The target is the albicidin resistance protein of Enterobacteriaceae.

Target sequence: MLIQVGELAKRAGLTVRTLHHYEQTGLLTPSARSEAGYRLYNLSAVQRLHMIKALAQAGLTLATIKDYLDRQTLSLPELLTQQIDMLNAQLRGCWQAARPTIGAARGAGERQ

Starting minibinder sequence: PPPSPSSSEEELERYARAREKLAQTPGGKKILKIWEKNGPFNPEKLAEELARRDISPEVYQKIYEKFLRLLAEGQ

Backbone model:
Amino acid sequence: MLIQVGELAKRAGLTVRTLHHYEQTGLLTPSARSEAGYRLYNLSAVQRLHMIKALAQAGLTLATIKDYLDRQTLSLPELLTQQIDMLNAQLRGCWQAARPTIGAARGAGERQ
Amino acid sequence: PPPSPSSSEEELERYARAREKLAQTPGGKKILKIWEKNGPFNPEKLAEELARRDISPEVYQKIYEKFLRLLAEGQ
């Protein structure tokens, strides 16, 4: 069973533009094309997209998600542990810079 | 018949169960809402949301580590 990019986007709560970006980066590629040239996705592609969404919601970059799905050299917990270690290195600095200004002035000087 | 997609579905189910268990805590609910609003990973945006909610990076890390344990146990 094949579905078009528009239906896939609707089911996934994404835009067609997002799915085009995923194709351009190799994160999710169409399974086939219709005779009119429309992008078609099979069940395996739909399941890959659901995994992409779930991992993105866990805070992973799209590049990291692609590498995980393509290679699968780490378990999911191992991958997420690596990602939180990298996040924490950046997060503490950004949080410290934001904390005194936000807390003291109730949003004045907030880093937006 | 085509190969079964069960391994991908198993990972999605494990992920969903871990999210449900995390949501049973007030800290977990807050973190899940932040993840939903910010989309893909952005440490600067996350830091701003955590600071606004008075959540330290250390508390965030503990909640994330709980999520990882729930994910590993959700076999």

Every structure here is a prediction, and every effect on binding is computed from the modelled interface rather than measured.

What happens when the binder takes the mutation E44A in helix 3? The modelled interface is essentially unchanged, and the starting design remains the baseline. Glutamate and alanine both only graze the target's C94, which suggests that the acidic side chain contributes little. A hydrogen bond from binder E9 to target Q47 also disappears, at no evident cost.

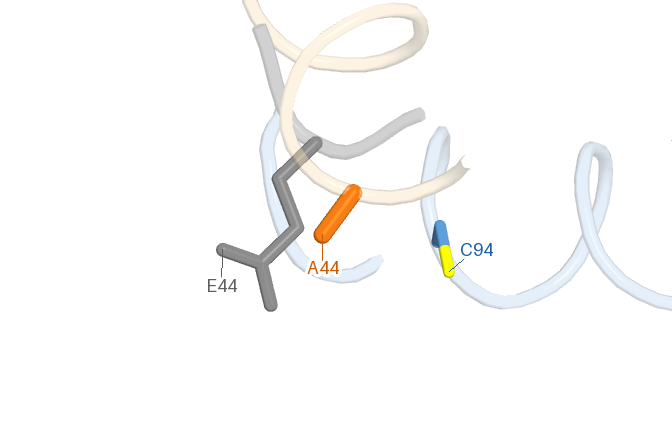
E44A beside target C94, with the old side chain in gray, the new one in orange and the target in blue. In every panel, a dashed line is a polar contact in that particular model; the description keeps to bonds found in a majority of the models.

What if E44A comes with its neighbour P43I, and with Q61D and L68A in helix 4? The predicted effect is negative, so the baseline stays. In the baseline, binder P43 rests on target L87 and Q90, binder Q61 hydrogen-bonds to target N88, and binder L68 covers target L80 and T81. The variant cannot be placed reliably, so its contacts are unknown. Shortening two contacting side chains in helix 4 may cost both polar reach and hydrophobic packing.

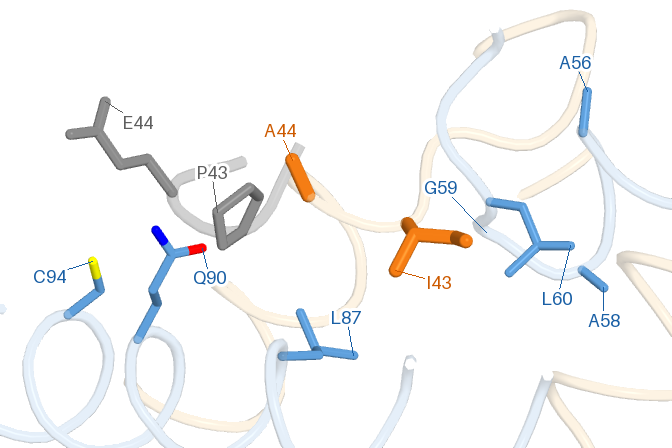
P43I and E44A laid onto the baseline's pose, near target L87, Q90 and C94.

How does the binder fare with L12T in helix 1, F41W in a loop and E58R in helix 4? The modelled interface deteriorates, and the step is dropped. No dependable complex emerges, but the old contacts suggest several causes. Threonine offers less nonpolar surface than L12 to target H50 and M51, and tryptophan may crowd the site of F41 against target G59, L60 and L87. E58R puts a positive charge where the binder had a salt bridge to target R92.

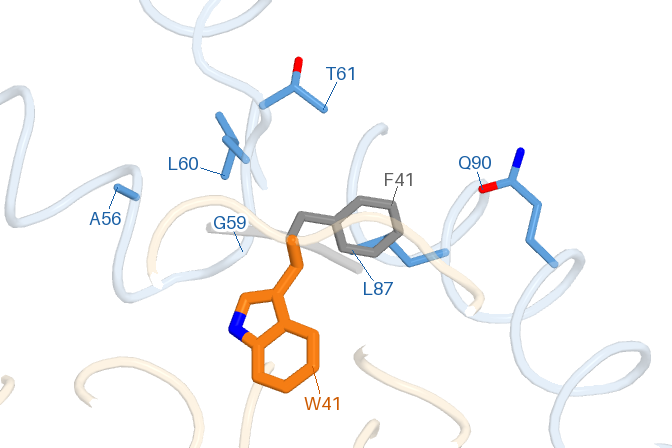
F41W among target residues including G59, L60 and L87.

What follows from S8L in helix 1 together with A47Y and E48P in helix 3? This step has a negative predicted effect and is not kept. Binder S8 and E48 make only glancing contact in the baseline, whereas A47 sits against target C94 and W95. Tyrosine may be too large there, and proline, lacking a backbone amide hydrogen, may disrupt the helix. Both ideas are inferences, since the variant's placement is uncertain.

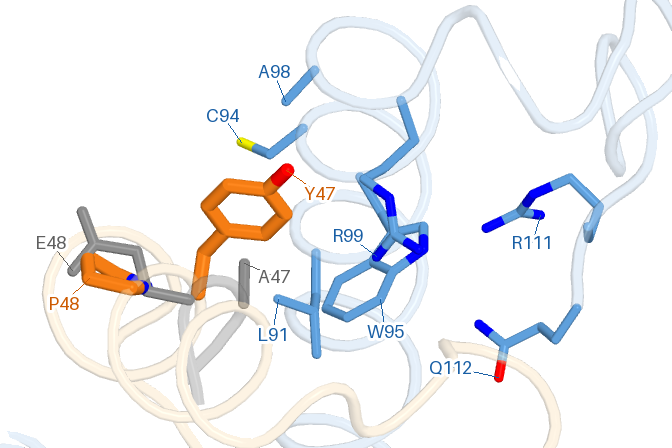
A47Y and E48P near target C94, W95 and A98.

What do A51R in helix 3, S56T in the next loop, and Y64L and L68V in helix 4 do together? The modelled interface improves, and all four mutations enter the baseline. Where A51 hardly reached the target, R51 lies along target W95, A98, R99 and P100 and hydrogen-bonds to the A98 backbone. Arginine suits such a site, having a long stem for packing and a tip that donates hydrogen bonds. Binder T56 has less contact with target W95 than the serine had.

In helix 4, L64 keeps the packing on target I84 but gives up the tyrosine's hydrogen bond to the target's A58 backbone. Binder V68 meets target P77 and L80, and binder F67 joins it on L80. Some contacts go, including the salt bridge from binder D54 to target R99. The new arginine is a plausible source of the gain, but it is not tested alone.

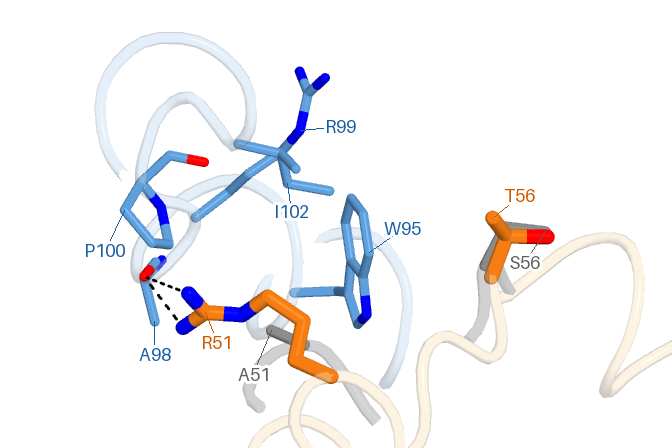
A51R and S56T with target W95, A98, R99, P100 and I102.

Does E9A, in the binder's first helix, make a difference? The predicted effect is neutral, and the mutation is not adopted. Both residues merely brush target Q47. The glutamate's original hydrogen bond is already absent in this baseline, so there is probably little to lose.

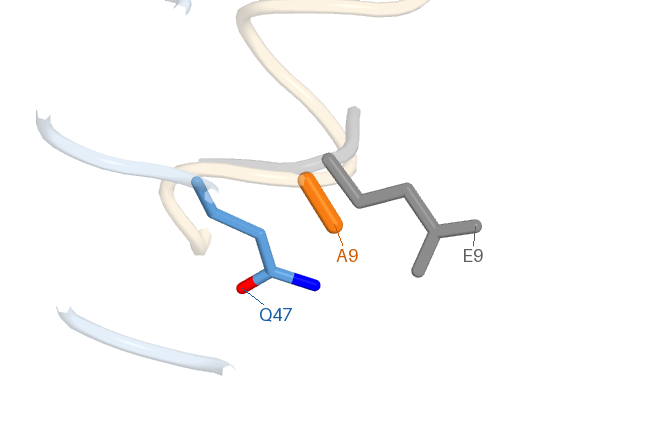
E9A next to target Q47.

How does E44A turn out alongside R52K in helix 3 and G74E in helix 4? The predicted effect is positive, making this the new baseline. Binder A44 touches target C94 less than the glutamate did, and positions 52 and 74 have no lasting target contact before or after. Elsewhere, binder L12 gains packing on target Q47, while binder Y15 gains target L76 and loses its hydrogen bond to the target's A54 backbone. Contacts at the mutated sites do not explain the gain.

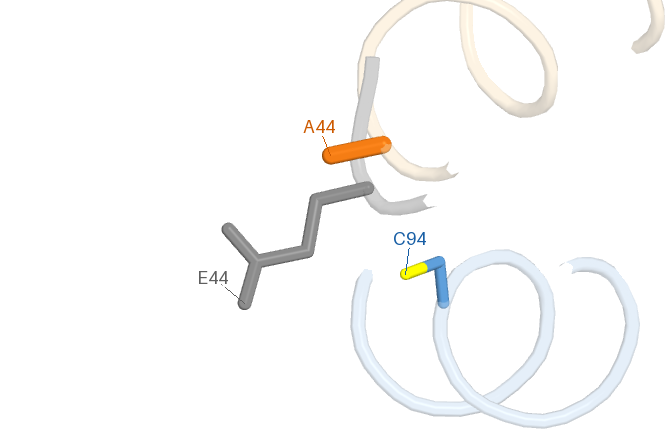
E44A and the target's C94.

What does E9A alone do on this new baseline? The modelled interface holds about level, so E9 stays. Contact with target Q47 is marginal with either side chain, which again suggests a tolerant position at the rim of the interface.

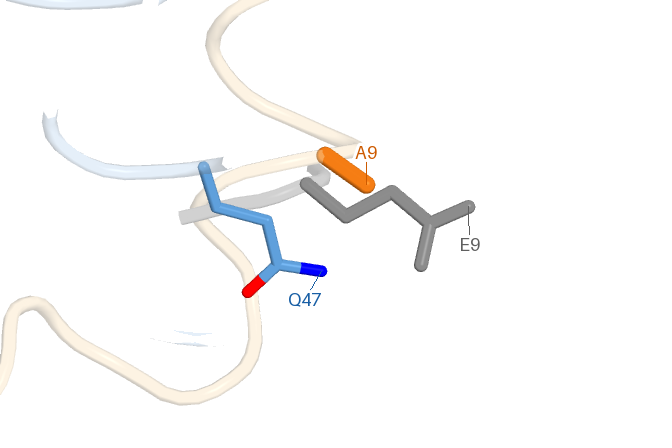
A close view of E9A with target Q47.

What is the result of E11M in helix 1 plus the loop mutations F41Y and I55R? The modelled interface deteriorates sharply, and none is kept. The variant has no reliable bound arrangement. Methionine cannot reproduce the hydrogen bonds from binder E11 to target Y68 and the L76 backbone. Tyrosine adds a hydroxyl to binder F41, which lies on target G59 and pairs its backbone with that of target A56. Binder I55 only skims target W95, so any harm there may arise within the binder's fold.

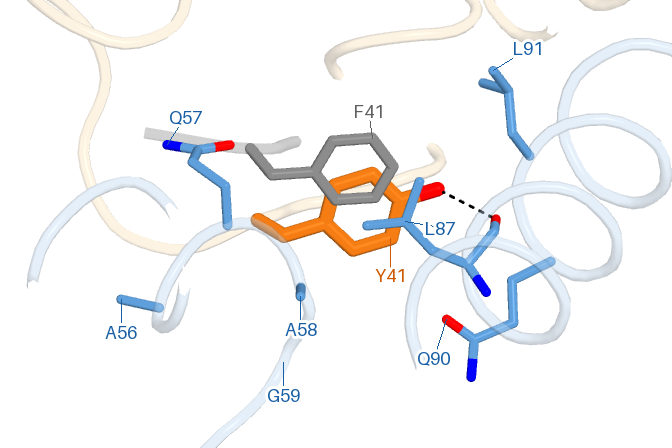
F41Y near target A56, G59, L87 and Q90.

And if the loop mutations are F41N and I55L, joined by L50Q in helix 3? The predicted effect is strongly negative, leaving the baseline in place. Binder F41 and L50 present nonpolar surface to target G59 and L91 respectively, and both become polar amides, which are costly to bury. That seems a likelier cause than the conservative I55L, though no trustworthy pose is available to confirm it.

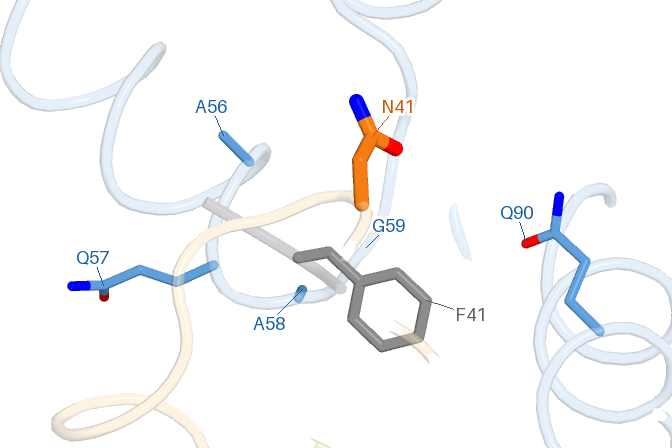
F41N laid onto the baseline's pose, with target A56, Q57, A58, G59 and Q90.

How does the design respond to P57Y and E65Y in helix 4, with Q75F at the C-terminus? A large deterioration of the modelled interface rules the step out. In the baseline, binder P57 nestles among target L91, R92 and W95, where a tyrosine may not fit. Binder E65 grazes target I84, and binder Q75 rests on target P77. With the new complex unresolved, any of the three aromatic rings could be responsible.

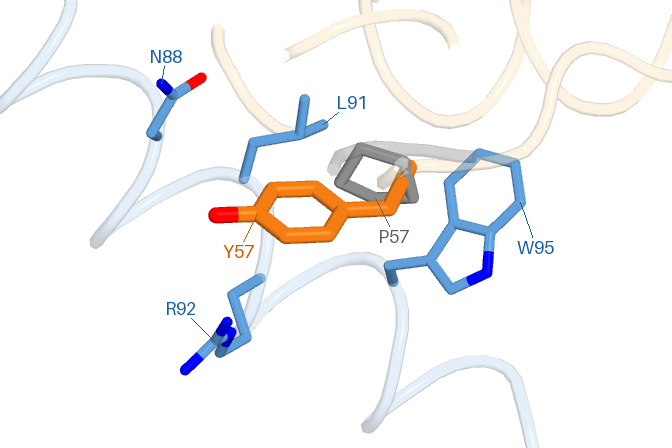
P57Y with target N88, L91, R92 and W95.

What comes of Y15H in helix 1, G39A in a loop and Q61A in helix 4? The step is heavily negative in its predicted effect and is discarded. Alanine cannot make the hydrogen bonds of binder Q61 to target D85 and N88, and histidine offers a smaller, more polar ring than Y15 to target A54 and L76. Binder G39 scarcely meets target Q57, but its flexibility may help the loop turn. The variant's own contacts cannot be determined.

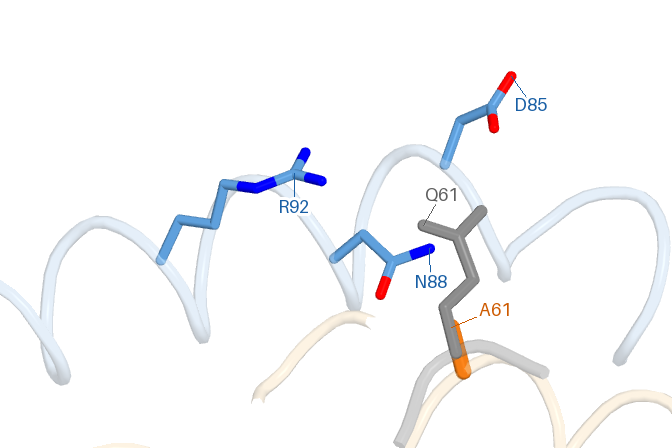
Q61A near target D85, N88 and R92.

Suppose Q61A comes instead with E9A and E11Q in helix 1 and P43D in helix 3: what then? The modelled interface deteriorates greatly, and the baseline stands. No convincing pose is found. Besides removing the same glutamine, the step takes the charge from binder E11, the partner of target Y68, and puts a carboxylate where binder P43 lay on target Q90 and C94. E9A, neutral by itself, is the least likely cause.

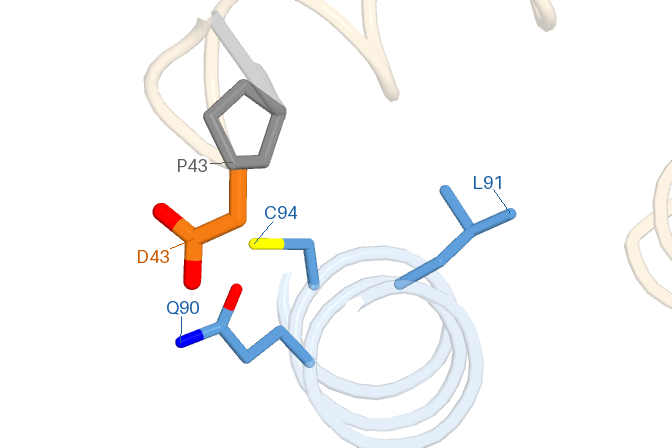
P43D beside target Q90, L91 and C94.

What do P2S and S4N in the N-terminal loop bring when combined with A72V in helix 4? Their predicted effect is negative, and they are set aside. Positions 2 and 4 make no persistent target contact in either form, and binder V72 sits on target P77 as the alanine did. Binder Y15 regains its hydrogen bond to the target's A54 backbone, while binder E11 loses its packing on target M51. These shifts give no clear explanation.

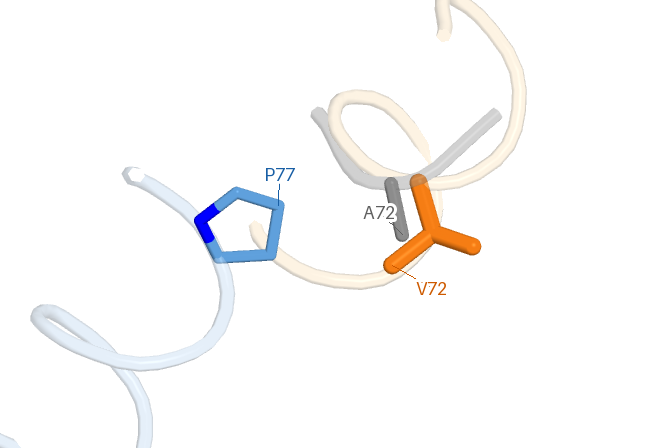
A72V next to target P77.

Where do E36Q in helix 2, F41I in the following loop and L46N in helix 3 lead? The predicted effect is severely negative, so the baseline is unchanged. The variant's position on the target is uncertain, leaving only the old contacts as a guide. Binder E36 hardly reaches target Q57, but binder L46 lies against target L91, a nonpolar partner poorly suited to asparagine. Isoleucine keeps position 41 hydrophobic, yet its branched shape may fit over target G59 less well than a flat ring.

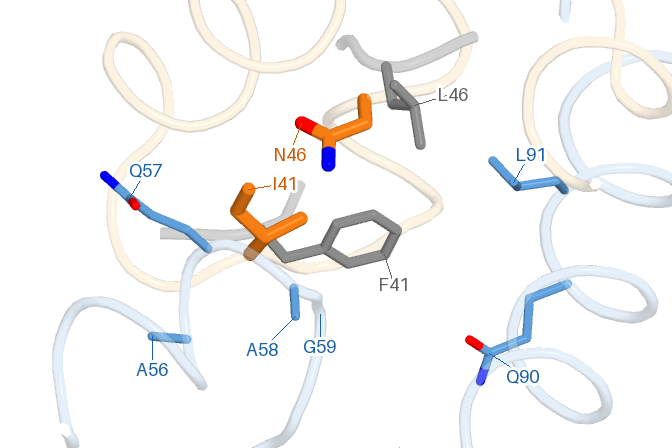
F41I and L46N with target A56, Q57, A58, G59, Q90 and L91.

What does L12H in helix 1 do on its own? The modelled interface deteriorates, so leucine is retained. Binder L12 packs against target Q47, H50 and M51. Histidine keeps Q47 and M51 but loses H50, and binder E11 also slips off target M51. The loss belongs to this one mutation, and it suggests that the patch prefers a sizeable aliphatic side chain to a polar one.

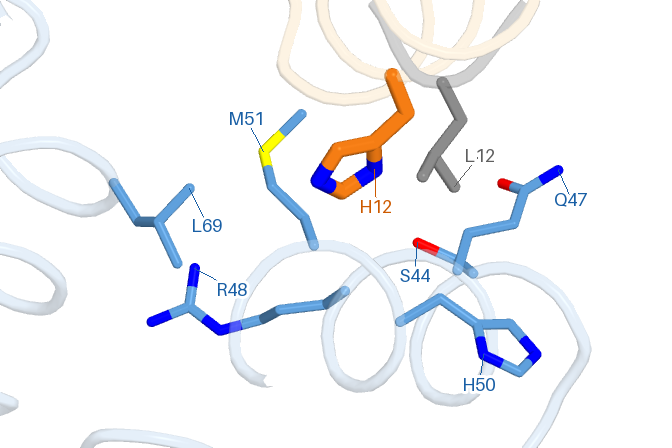
L12H among target residues including Q47, H50 and M51.

How does E9A fare in company with K30A in helix 2 and K62R in helix 4? The modelled interface improves, and all three are carried forward. Binder A9 brushes target Q47 just as E9 did, and positions 30 and 62 have no consistent target contact before or after. The contacts therefore leave the gain unexplained. Alanine and arginine both favor helices, so an effect on the binder's own structure is possible.

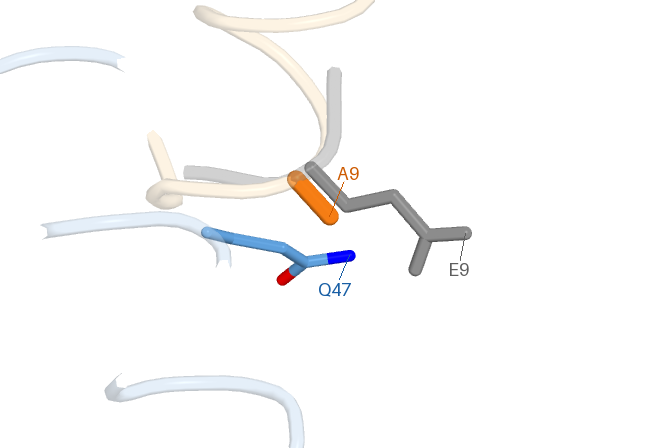
E9A shown with target Q47.

What happens with A44N in helix 3? The predicted effect is positive, and the asparagine joins the baseline. Binder N44 rests on target C94, as the alanine does in the preceding baseline, and no contact is gained or lost elsewhere. The improvement belongs to this single mutation, but the contacts do not reveal its cause.

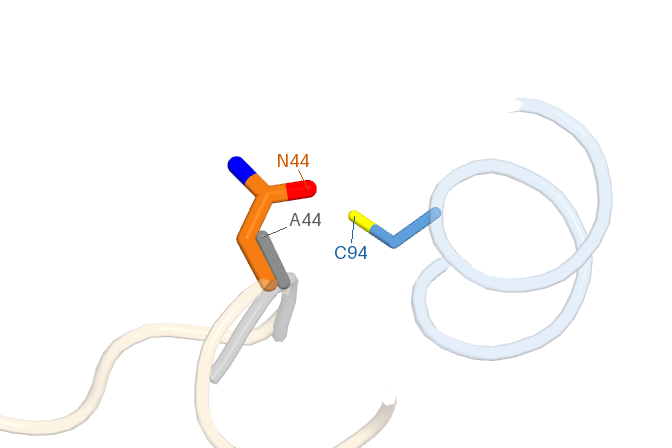
A44N beside target C94.

That step gives the best design overall, with a confidently predicted interface that is greatly improved over the start. It carries E9A, K30A, E44N (by way of alanine), A51R, R52K, S56T, K62R, Y64L, L68V and G74E.

Final minibinder sequence: PPPSPSSSAEELERYARAREKLAQTPGGKAILKIWEKNGPFNPNKLAEELRKRDITPEVYQRILEKFVRLLAEEQ

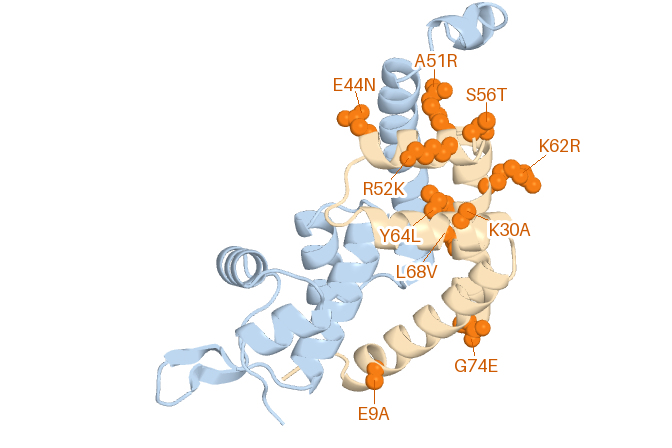
The whole final complex, with the target in pale blue, the binder in pale orange and the side chains that differ from the start as orange spheres.

For this target, the predictions favor a broad, mostly nonpolar binding face. Binder L46, L50, P57 and Y60 gather around target L91, while the compact P43 and A47 lie against target Q90, C94 and W95. Further along helix 4, binder L64, F67, V68, L71 and A72 cover the hydrophobic strip of target L76, P77, L80 and I84. Leucine at binder position 12 meets target Q47, H50 and M51, and the aromatic rings of binder Y15, W35 and F41 cover target A54, Q57, A58 and G59.

Around that face, the favored polar side chains have specific partners: glutamates at binder positions 11 and 58 for target Y68 and R92, glutamine at 61 beside target N88, arginine at 51 along target W95, and asparagine at 44 on target C94. Of all these preferences, only leucine over histidine at 12 and asparagine over alanine at 44 rest on single mutations; the others are inferred from contacts and combined steps. Binder position 9 accepts either glutamate or alanine.

The predictions disfavor steps that put polar side chains at binder positions 12, 46 or 50, bulky rings at 47 or 57, or proline within helix 3 at 48. They also go against those that shorten Q61, remove or reverse the charge of E11 or E58, or replace P43. Every step that replaces binder F41 has a negative predicted effect, always in company with other mutations, so phenylalanine remains the best-supported choice there.